# Designing a minibinder for a glycosyltransferase

The target is a glycosyltransferase family 2 protein from Alteromonadales.

Target sequence: MIGAIIVVYNPDLALAERLLTRVYNQTEHVVIVDNSPKAHDFSKVIEHYEYMHFPANLGIAAAHNHGLRYLLSIGCEYGLLLDQDSQITTDFVFRLSSLMMASKSLKQDIAAIGPSISCSFTNKTERSLIQREVFEYEELVGVTQIIASGMLIDLGFLDQIGFKDEKLFIDGVDHEWCWRARDMGLQIAKAKKIEMVHRLGDSRSKFIGVTYKVGSPIRLYYQFRNILLLSRRSYVPLYWKVRCLGLIPVRFFLNSTMQQNRLDRIRYMLYGLVDGLKGISGSYATNRR

Starting binder: MEVNYEVLRFKDEKENRYLILIMFGWEDDDGDLHFVSVGMFKDSPYSPEVEDFIRRFSYYVREGYSLREIERILGYRFSSMTIRSGRSRRR

Here is the predicted structure of the unmutated complex.
Amino acid sequence: MIGAIIVVYNPDLALAERLLTRVYNQTEHVVIVDNSPKAHDFSKVIEHYEYMHFPANLGIAAAHNHGLRYLLSIGCEYGLLLDQDSQITTDFVFRLSSLMMASKSLKQDIAAIGPSISCSFTNKTERSLIQREVFEYEELVGVTQIIASGMLIDLGFLDQIGFKDEKLFIDGVDHEWCWRARDMGLQIAKAKKIEMVHRLGDSRSKFIGVTYKVGSPIRLYYQFRNILLLSRRSYVPLYWKVRCLGLIPVRFFLNSTMQQNRLDRIRYMLYGLVDGLKGISGSYATNRR
Amino acid sequence: MEVNYEVLRFKDEKENRYLILIMFGWEDDDGDLHFVSVGMFKDSPYSPEVEDFIRRFSYYVREGYSLREIERILGYRFSSMTIRSGRSRRR
């Protein structure tokens, strides 16, 4: 029994409704966690779904955890995480779950399997510069971490791994969960031939490997803070720590000079660095009251 | 109707054998999409038994057998998923 969790925040309704129609047909249960200020009604596109509304925006980690707890409470074996703008094929869940079942038959302790991400402009599979491959087993590639979009989780491992770290709020949440799972001897995998099309921010992002449209300036707070928070954790891969810490000056410079709202971006980056050095976690709003 | 398939072959290093994962897909006359997967262990990555299984499975699907009947005949358990069309839902 497979349940899907879709977290939405001020969604493009047309894209979200297309995803919901596709995922509703491929899963037994759909959970929508709505972090938007105002609630949404999706009953025009799908008949049965669980809906949770948090107008204060709990962040992605807490939103996932609400969905995961619900799926556990109704006896789901697997949870599928999706972003509001994800695009999946009609055989996506079938293929991904078939690989998960094959891994269980091979006695591989795989906690999660995710798709390969392709660029809609080039139709080439994207490779993460921070993702390391640890094994290859035909169509499955063992990796250090995967993103939430299209992640199929074996819910039977949640007692062992635990839920997402809500103190991270939004950035690094999926990576941290994957690294924690691997620290416990479980595997994280990517499916080589199951692709999810990714639009790099918006329809104007048509160049491979480069998303010039940066998220809101407040996202920089979490990005810079969480690099420092995560770098203190023993189970976070050393190559990730070295790369991300070493790139802090470069990322600071680029966001200070090549983006709009420079002064706001500088402020958020500095607050993130200060809070990260102090070990302060949680939401920006709580930390600046 | 055409029954499409794909075969994945995983080496089981621990037991020196192969897991053969066969995935079938077809569209029925009502427009519903059917997906079936089956796993079997073999000593070789390529086996005439697998090719025979694929032919027999496809035959029984085209003859209108239910998946339960096909499981009994072929001696394997299937994992299946059906995506219903709008036309079949209105009936």

None of these binders has been made or tested; all structures and outcomes are computed predictions.

## Design 1

What happens when L8F enlarges a side chain on the binder's first strand?

Prediction: The design ranks worse than the starting binder, which remains the reference, the best design so far and the base for new changes. Binder L8 rests against target E139, while F8 also reaches target L99 and K193. The pose shifts: binder F10 and M23 gain contacts, but binder F10, F41 and S79 lose target Y137, S105 and M101, respectively. Making room for the ring may cost more than it returns.

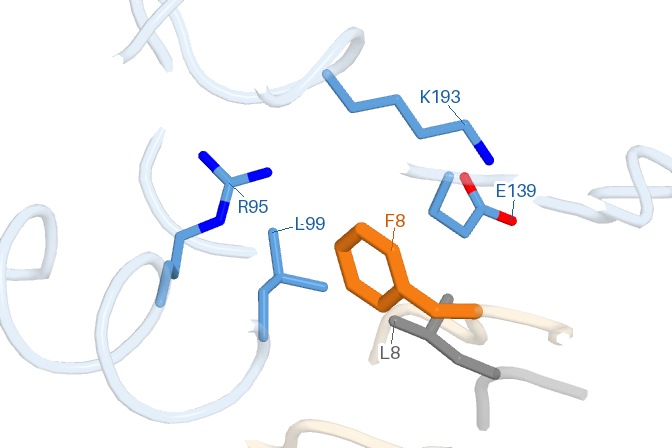
L8F near target R95, L99, E139 and K193, with the old side chain gray, the new one orange and target residues blue. Each close-up shows one of several predicted models, with close polar atoms joined by dashes; a bond that most other predictions lack is treated as absent in the text.

## Design 2

How do L19M on strand 2 and M81L on strand 4 fare together?

Prediction: They are predicted to impair binding severely. Binder M19 keeps target A102 and L106 and adds S105. Binder M81 lay against target Q26, V93 and F94, but the shorter, branched leucine reaches only Q26. Losing two hydrophobic partners is a plausible cause, though neither change is isolated.

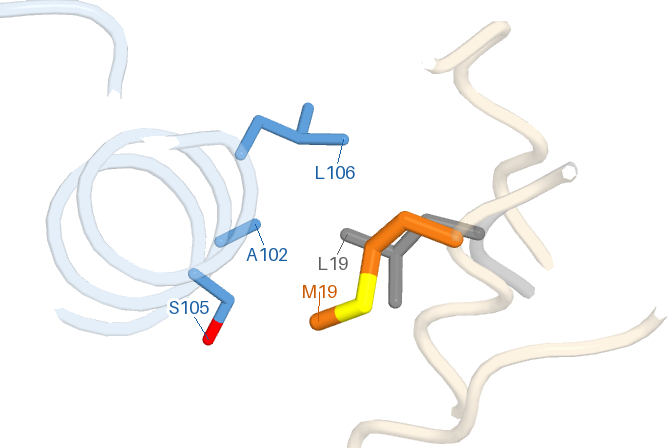
L19M beside target A102, S105 and L106.

## Design 3

What does F35I do on strand 3?

Prediction: The design ranks far worse. Binder F35 sits against target D91 and F94, whereas the variant cannot be placed reliably on the target. The broad ring, meeting another aromatic ring, may be an anchor that a smaller, beta-branched side chain cannot replace.

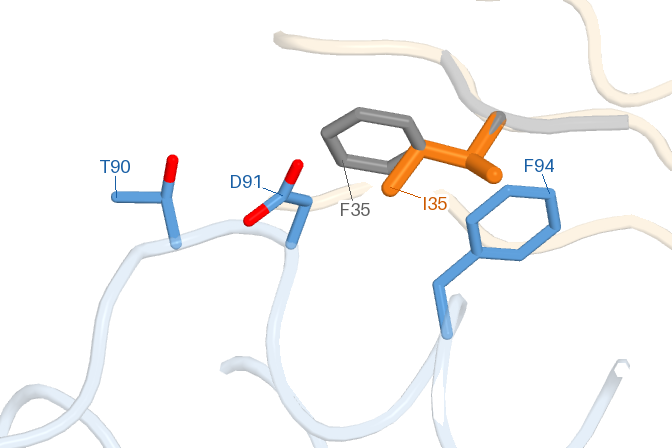
F35I laid onto the reference pose, near target T90, D91 and F94.

## Design 4

What follows when D12F trades an acid for a ring on strand 1?

Prediction: Predicted binding is greatly reduced. Both side chains touch target L106, so the contacts do not explain the drop. A hydrophobic neighbor does not guarantee that a hydrophobic replacement will help.

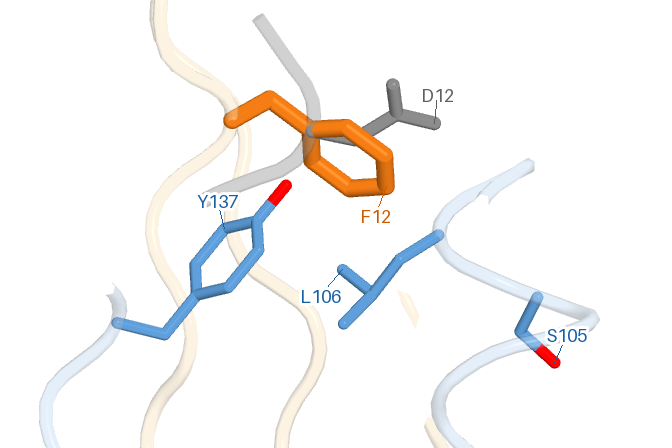
D12F with target S105, L106 and Y137.

## Design 5

What is the effect of E6I on strand 1 with L21I on strand 2?

Prediction: The pair ranks far worse. In the reference, binder E6 forms a salt bridge with target R95, and binder L21 lies against target S98. The new pose is too uncertain to read. Isoleucine cannot make the salt bridge, and its branching may fit poorly at 21; either could matter.

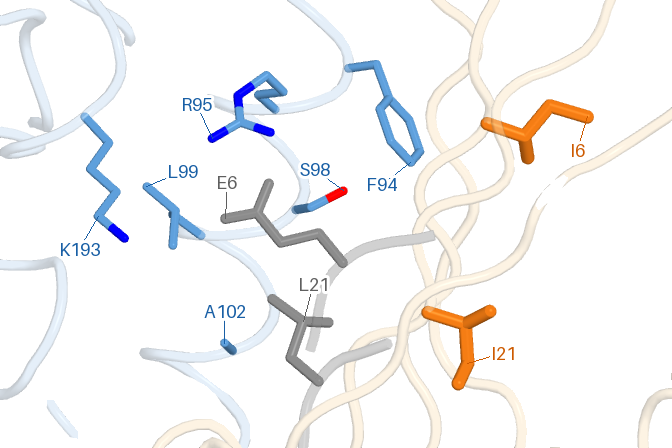
E6I and L21I laid onto the reference pose, near target F94, R95, S98, L99, A102 and K193.

## Design 6

How does E6L behave alongside R89I, in a loop near the binder's end?

Prediction: Predicted binding falls sharply, and no dependable pose emerges. Binder R89 only grazed target Y24 and N25, while E6L removes the charge that paired with target R95. That loss, shared with design 5, suggests the acid matters, although E6 is not changed alone in either.

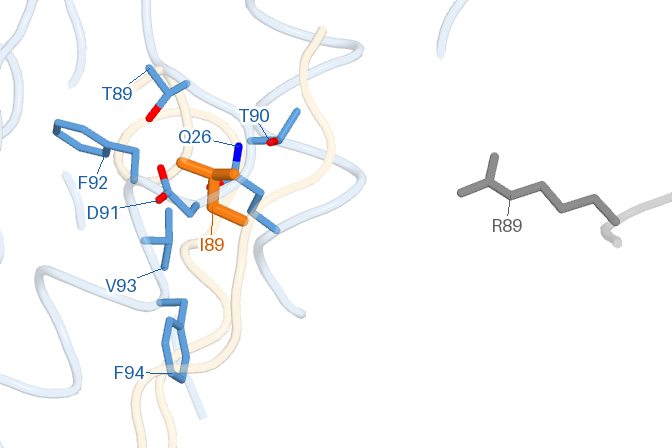
R89I laid onto the reference pose, near target Q26 and T89 through F94.

## Design 7

What happens when G39L adds a side chain on strand 3?

Prediction: The change is predicted to improve binding. Binder G39 had no consistent contact, whereas L39 settles against target M101 and A102. Leucine probably fills empty space over this hydrophobic part of the target helix, and it also generally suits a strand better than glycine. G39L is carried into the new reference.

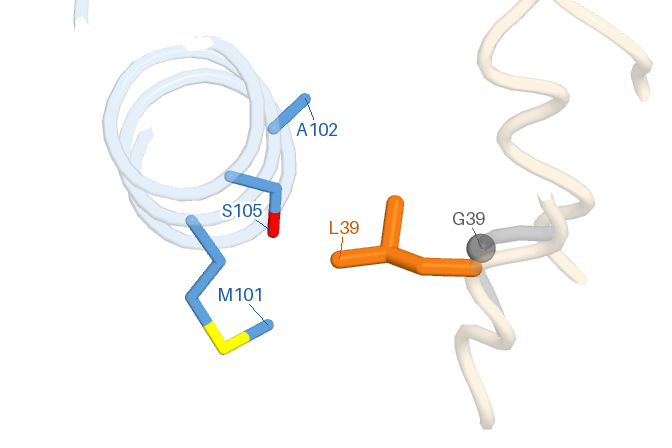
G39L facing target M101, A102 and S105.

## Design 8

What comes of combining L19M with L33F on strand 3?

Prediction: This design ranks far below the new reference. Binder M19 meets target A102, S105 and L106, just as L19 does. Binder F33 leans on target T90, which L33 only brushed, but binder F41 loses target S105. These differences hardly explain so large a fall. L19M, shared with design 2, is a suspect but is not isolated.

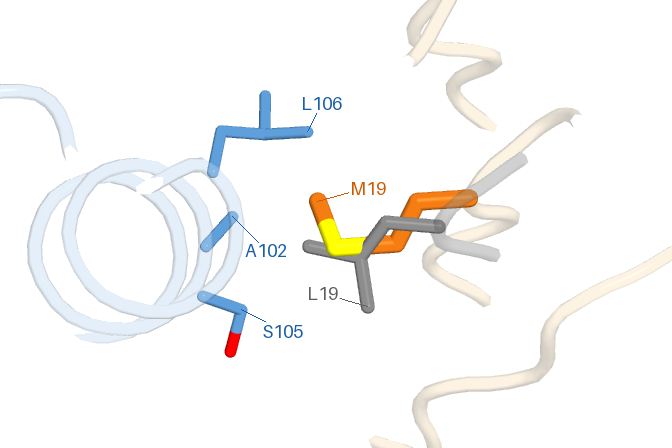
L19M with target A102, S105 and L106.

## Design 9

How does the smaller, more polar side chain of I83T fare on strand 4?

Prediction: Predicted binding is essentially unchanged, and the reference keeps I83. Binder I83 touches target N25 and T90, while T83 retains only N25. This position's contact with T90 seems dispensable.

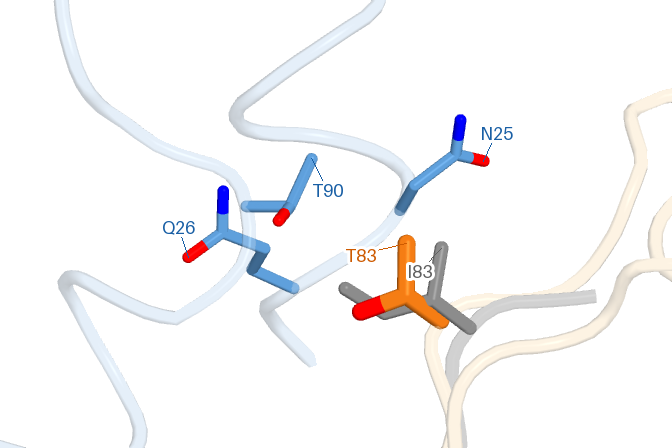
I83T near target N25, Q26 and T90, with the old binder laid onto the new pose.

## Design 10

What if L19S shrinks one side chain while L39F enlarges another?

Prediction: A large loss of binding is predicted. Binder L19's packing against target A102, S105 and L106 gives way to a serine hydrogen bond with S105. Binder F39 keeps target A102 but loses M101. The pose moves, bringing binder L21 against target A102. Both changes give up hydrophobic contact with the helix, which may outweigh the gains.

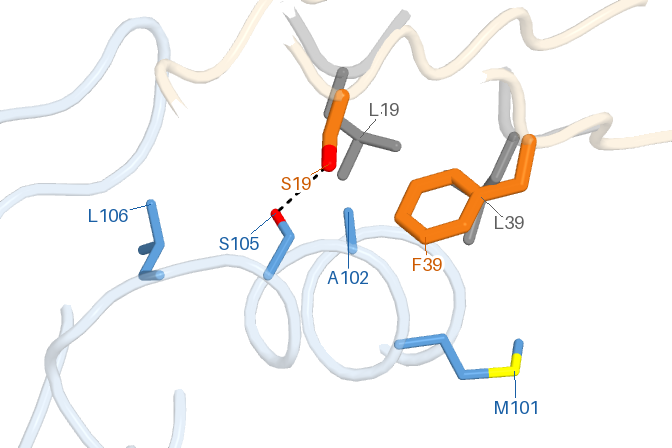
L39F and L19S beside target M101, A102, S105 and L106.

## Design 11

What does F24L on strand 2 do in company with F35I?

Prediction: The design ranks far worse, and its placement on the target is uncertain. Binder F24 only skimmed target F94, while binder F35 met both D91 and F94. F35I alone had a similar outcome in design 3, so it could account for this one; the effect of F24L is unknown.

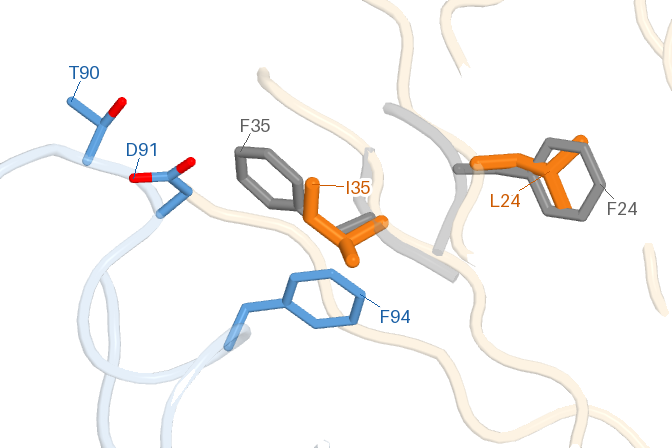
F35I and F24L laid onto the reference pose, near target T90, D91 and F94.

## Design 12

How does strand 3 respond to F35L and F41M?

Prediction: Predicted binding is reduced. Binder L35 keeps the ring's partners, target D91 and F94, but M41 loses F41's contact with target S105. Binder M23 and I83 also part from target S98 and T90, respectively. Leucine may stand in at 35 better than isoleucine does, but the loss cannot be divided between the two changes.

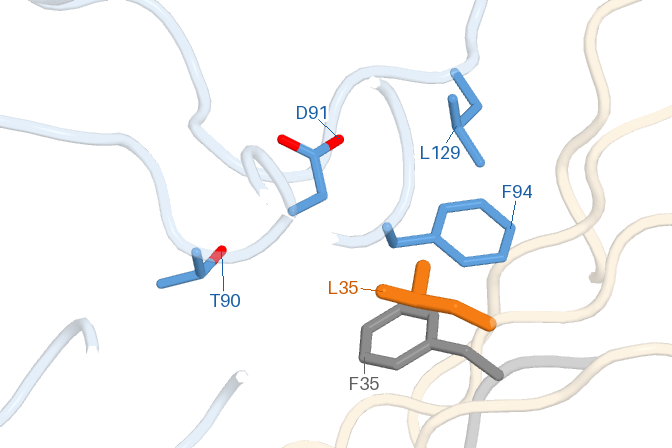
F35L among target T90, D91, F94 and L129.

## Design 13

What happens when L39Q and M81R replace two hydrophobic side chains with polar ones?

Prediction: The design ranks better, and both changes enter the reference. With a shift in pose, binder Q39 trades leucine's contacts with target M101 and A102 for a hydrogen bond to S105. Binder R81 keeps methionine's contacts with target V93 and F94, adds I2, hydrogen-bonds to the Q26 backbone and forms a salt bridge with E28. Arginine's long stem and charged tip seem suited to a hydrophobic patch bordered by an acid, but neither change can take the credit alone.

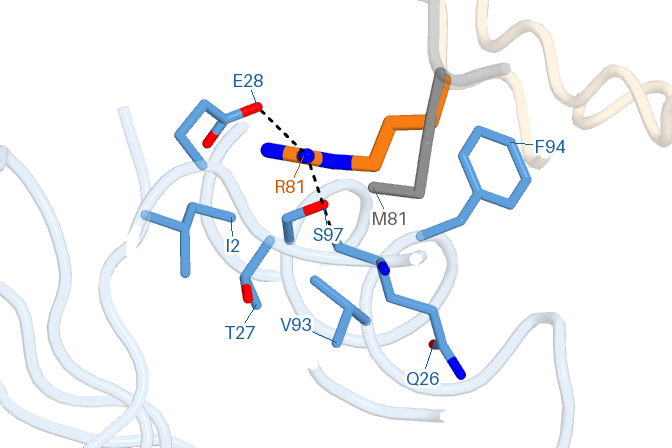
M81R with target I2, Q26, T27, E28, V93, F94 and S97.

## Design 14

What does Q39M do to this reference?

Prediction: The ranking is about the same, so Q39 stays. Binder M39 replaces the hydrogen bond to target S105 with packing against M101, A102 and S105. Polar and nonpolar contacts appear to serve about equally here.

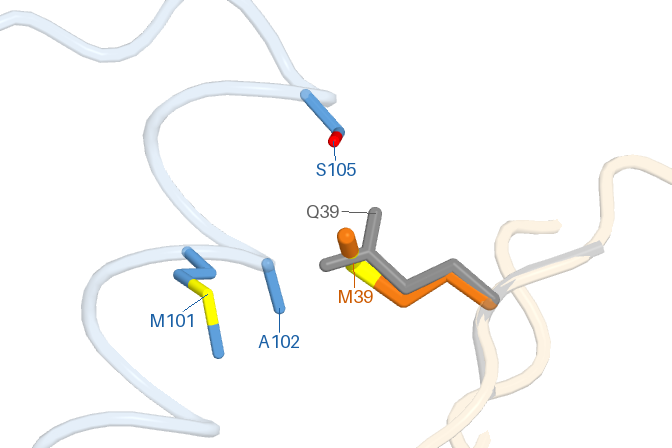
Q39M next to target M101, A102 and S105.

## Design 15

How do R81M and I83N act together?

Prediction: Little change in binding is predicted, and the reference stands. Binder M81 lies against target Q26, V93 and F94, without arginine's I2 contact, hydrogen bond or salt bridge. Binder I83 touched target N25, Q26 and T90; N83 keeps N25 and hydrogen-bonds to the T90 backbone. Either that bond offsets a loss, or arginine's extra contacts are worth less than they appear.

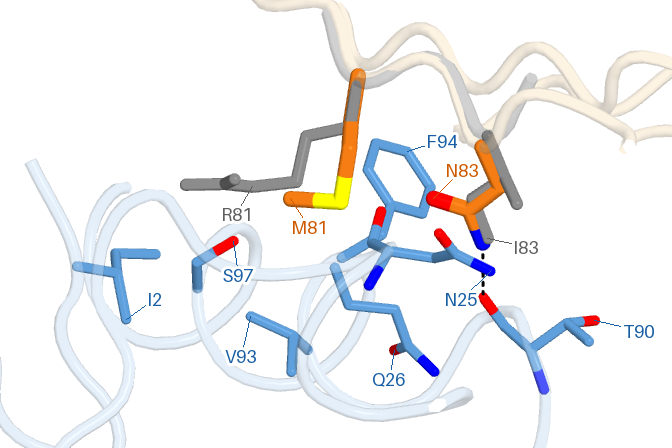
R81M and I83N near target I2, N25, Q26, T90, V93, F94 and S97.

## Design 16

What results from R9H on strand 1 with S79E on strand 4?

Prediction: The design ranks roughly level with the reference, and neither change is kept. Binder position 9 retains its backbone hydrogen bond to target E138, which needs no particular side chain. Binder E79 touches target M101, as S79 did. Binder E6 gains a salt bridge with target K193, with no evident net benefit.

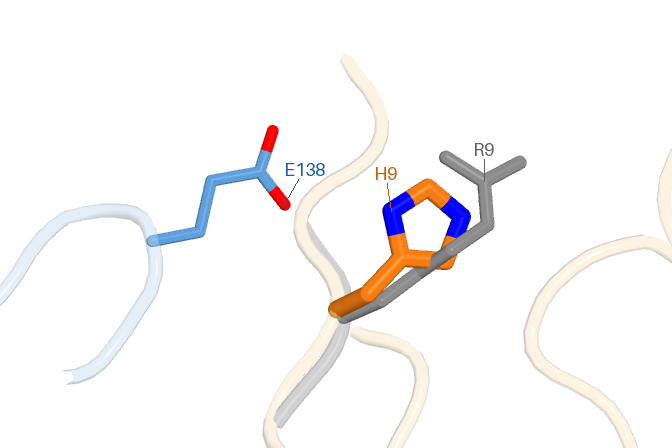
R9H beside target E138.

## Design 17

What does I83N do by itself?

Prediction: Predicted binding is about unchanged, so I83 remains. Binder N83 again keeps target N25 and exchanges packing with Q26 and T90 for a hydrogen bond to the T90 backbone, while binder F10 loses target E139. This design differs from design 15 only at 81 and fares similarly, suggesting that methionine and arginine are comparable there, at least alongside N83.

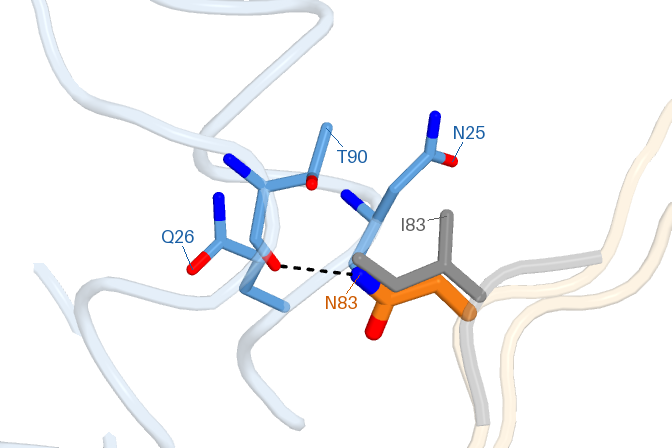
I83N with target N25, Q26 and T90.

## The best design

Design 13 is the best overall. It ranks far better than the start, and its interface is predicted with confidence. It carries G39Q, reached by way of leucine, and M81R.

Final binder: MEVNYEVLRFKDEKENRYLILIMFGWEDDDGDLHFVSVQMFKDSPYSPEVEDFIRRFSYYVREGYSLREIERILGYRFSSRTIRSGRSRRR

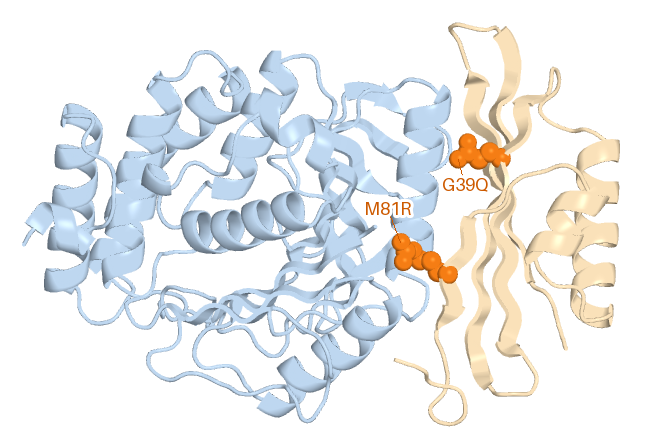
The whole final complex, with the target pale blue, the binder pale orange and the side chains that differ from the start as orange spheres.

## What this target wants

The predictions favor a binder whose strands cover the target helix from V93 to L106, with binder M23, F35, S37 and R81 gathered around target F94. At binder position 35 they favor phenylalanine; isoleucine is strongly disfavored.

At binder position 39, they favor a side chain that reaches the helix: leucine ranks above glycine, and glutamine and methionine perform alike. Position 81 appears to want a long, flexible side chain, arginine or methionine, that reaches target V93 and F94. Binder position 83 tolerates threonine or asparagine, and R9H and S79E are tolerated together.

Keeping binder E6 opposite target R95, and binder L19 against target A102 and L106, looks prudent, though the evidence comes only from paired changes. The predictions argue against phenylalanine at binder positions 8 and 12, even where the ring adds contacts.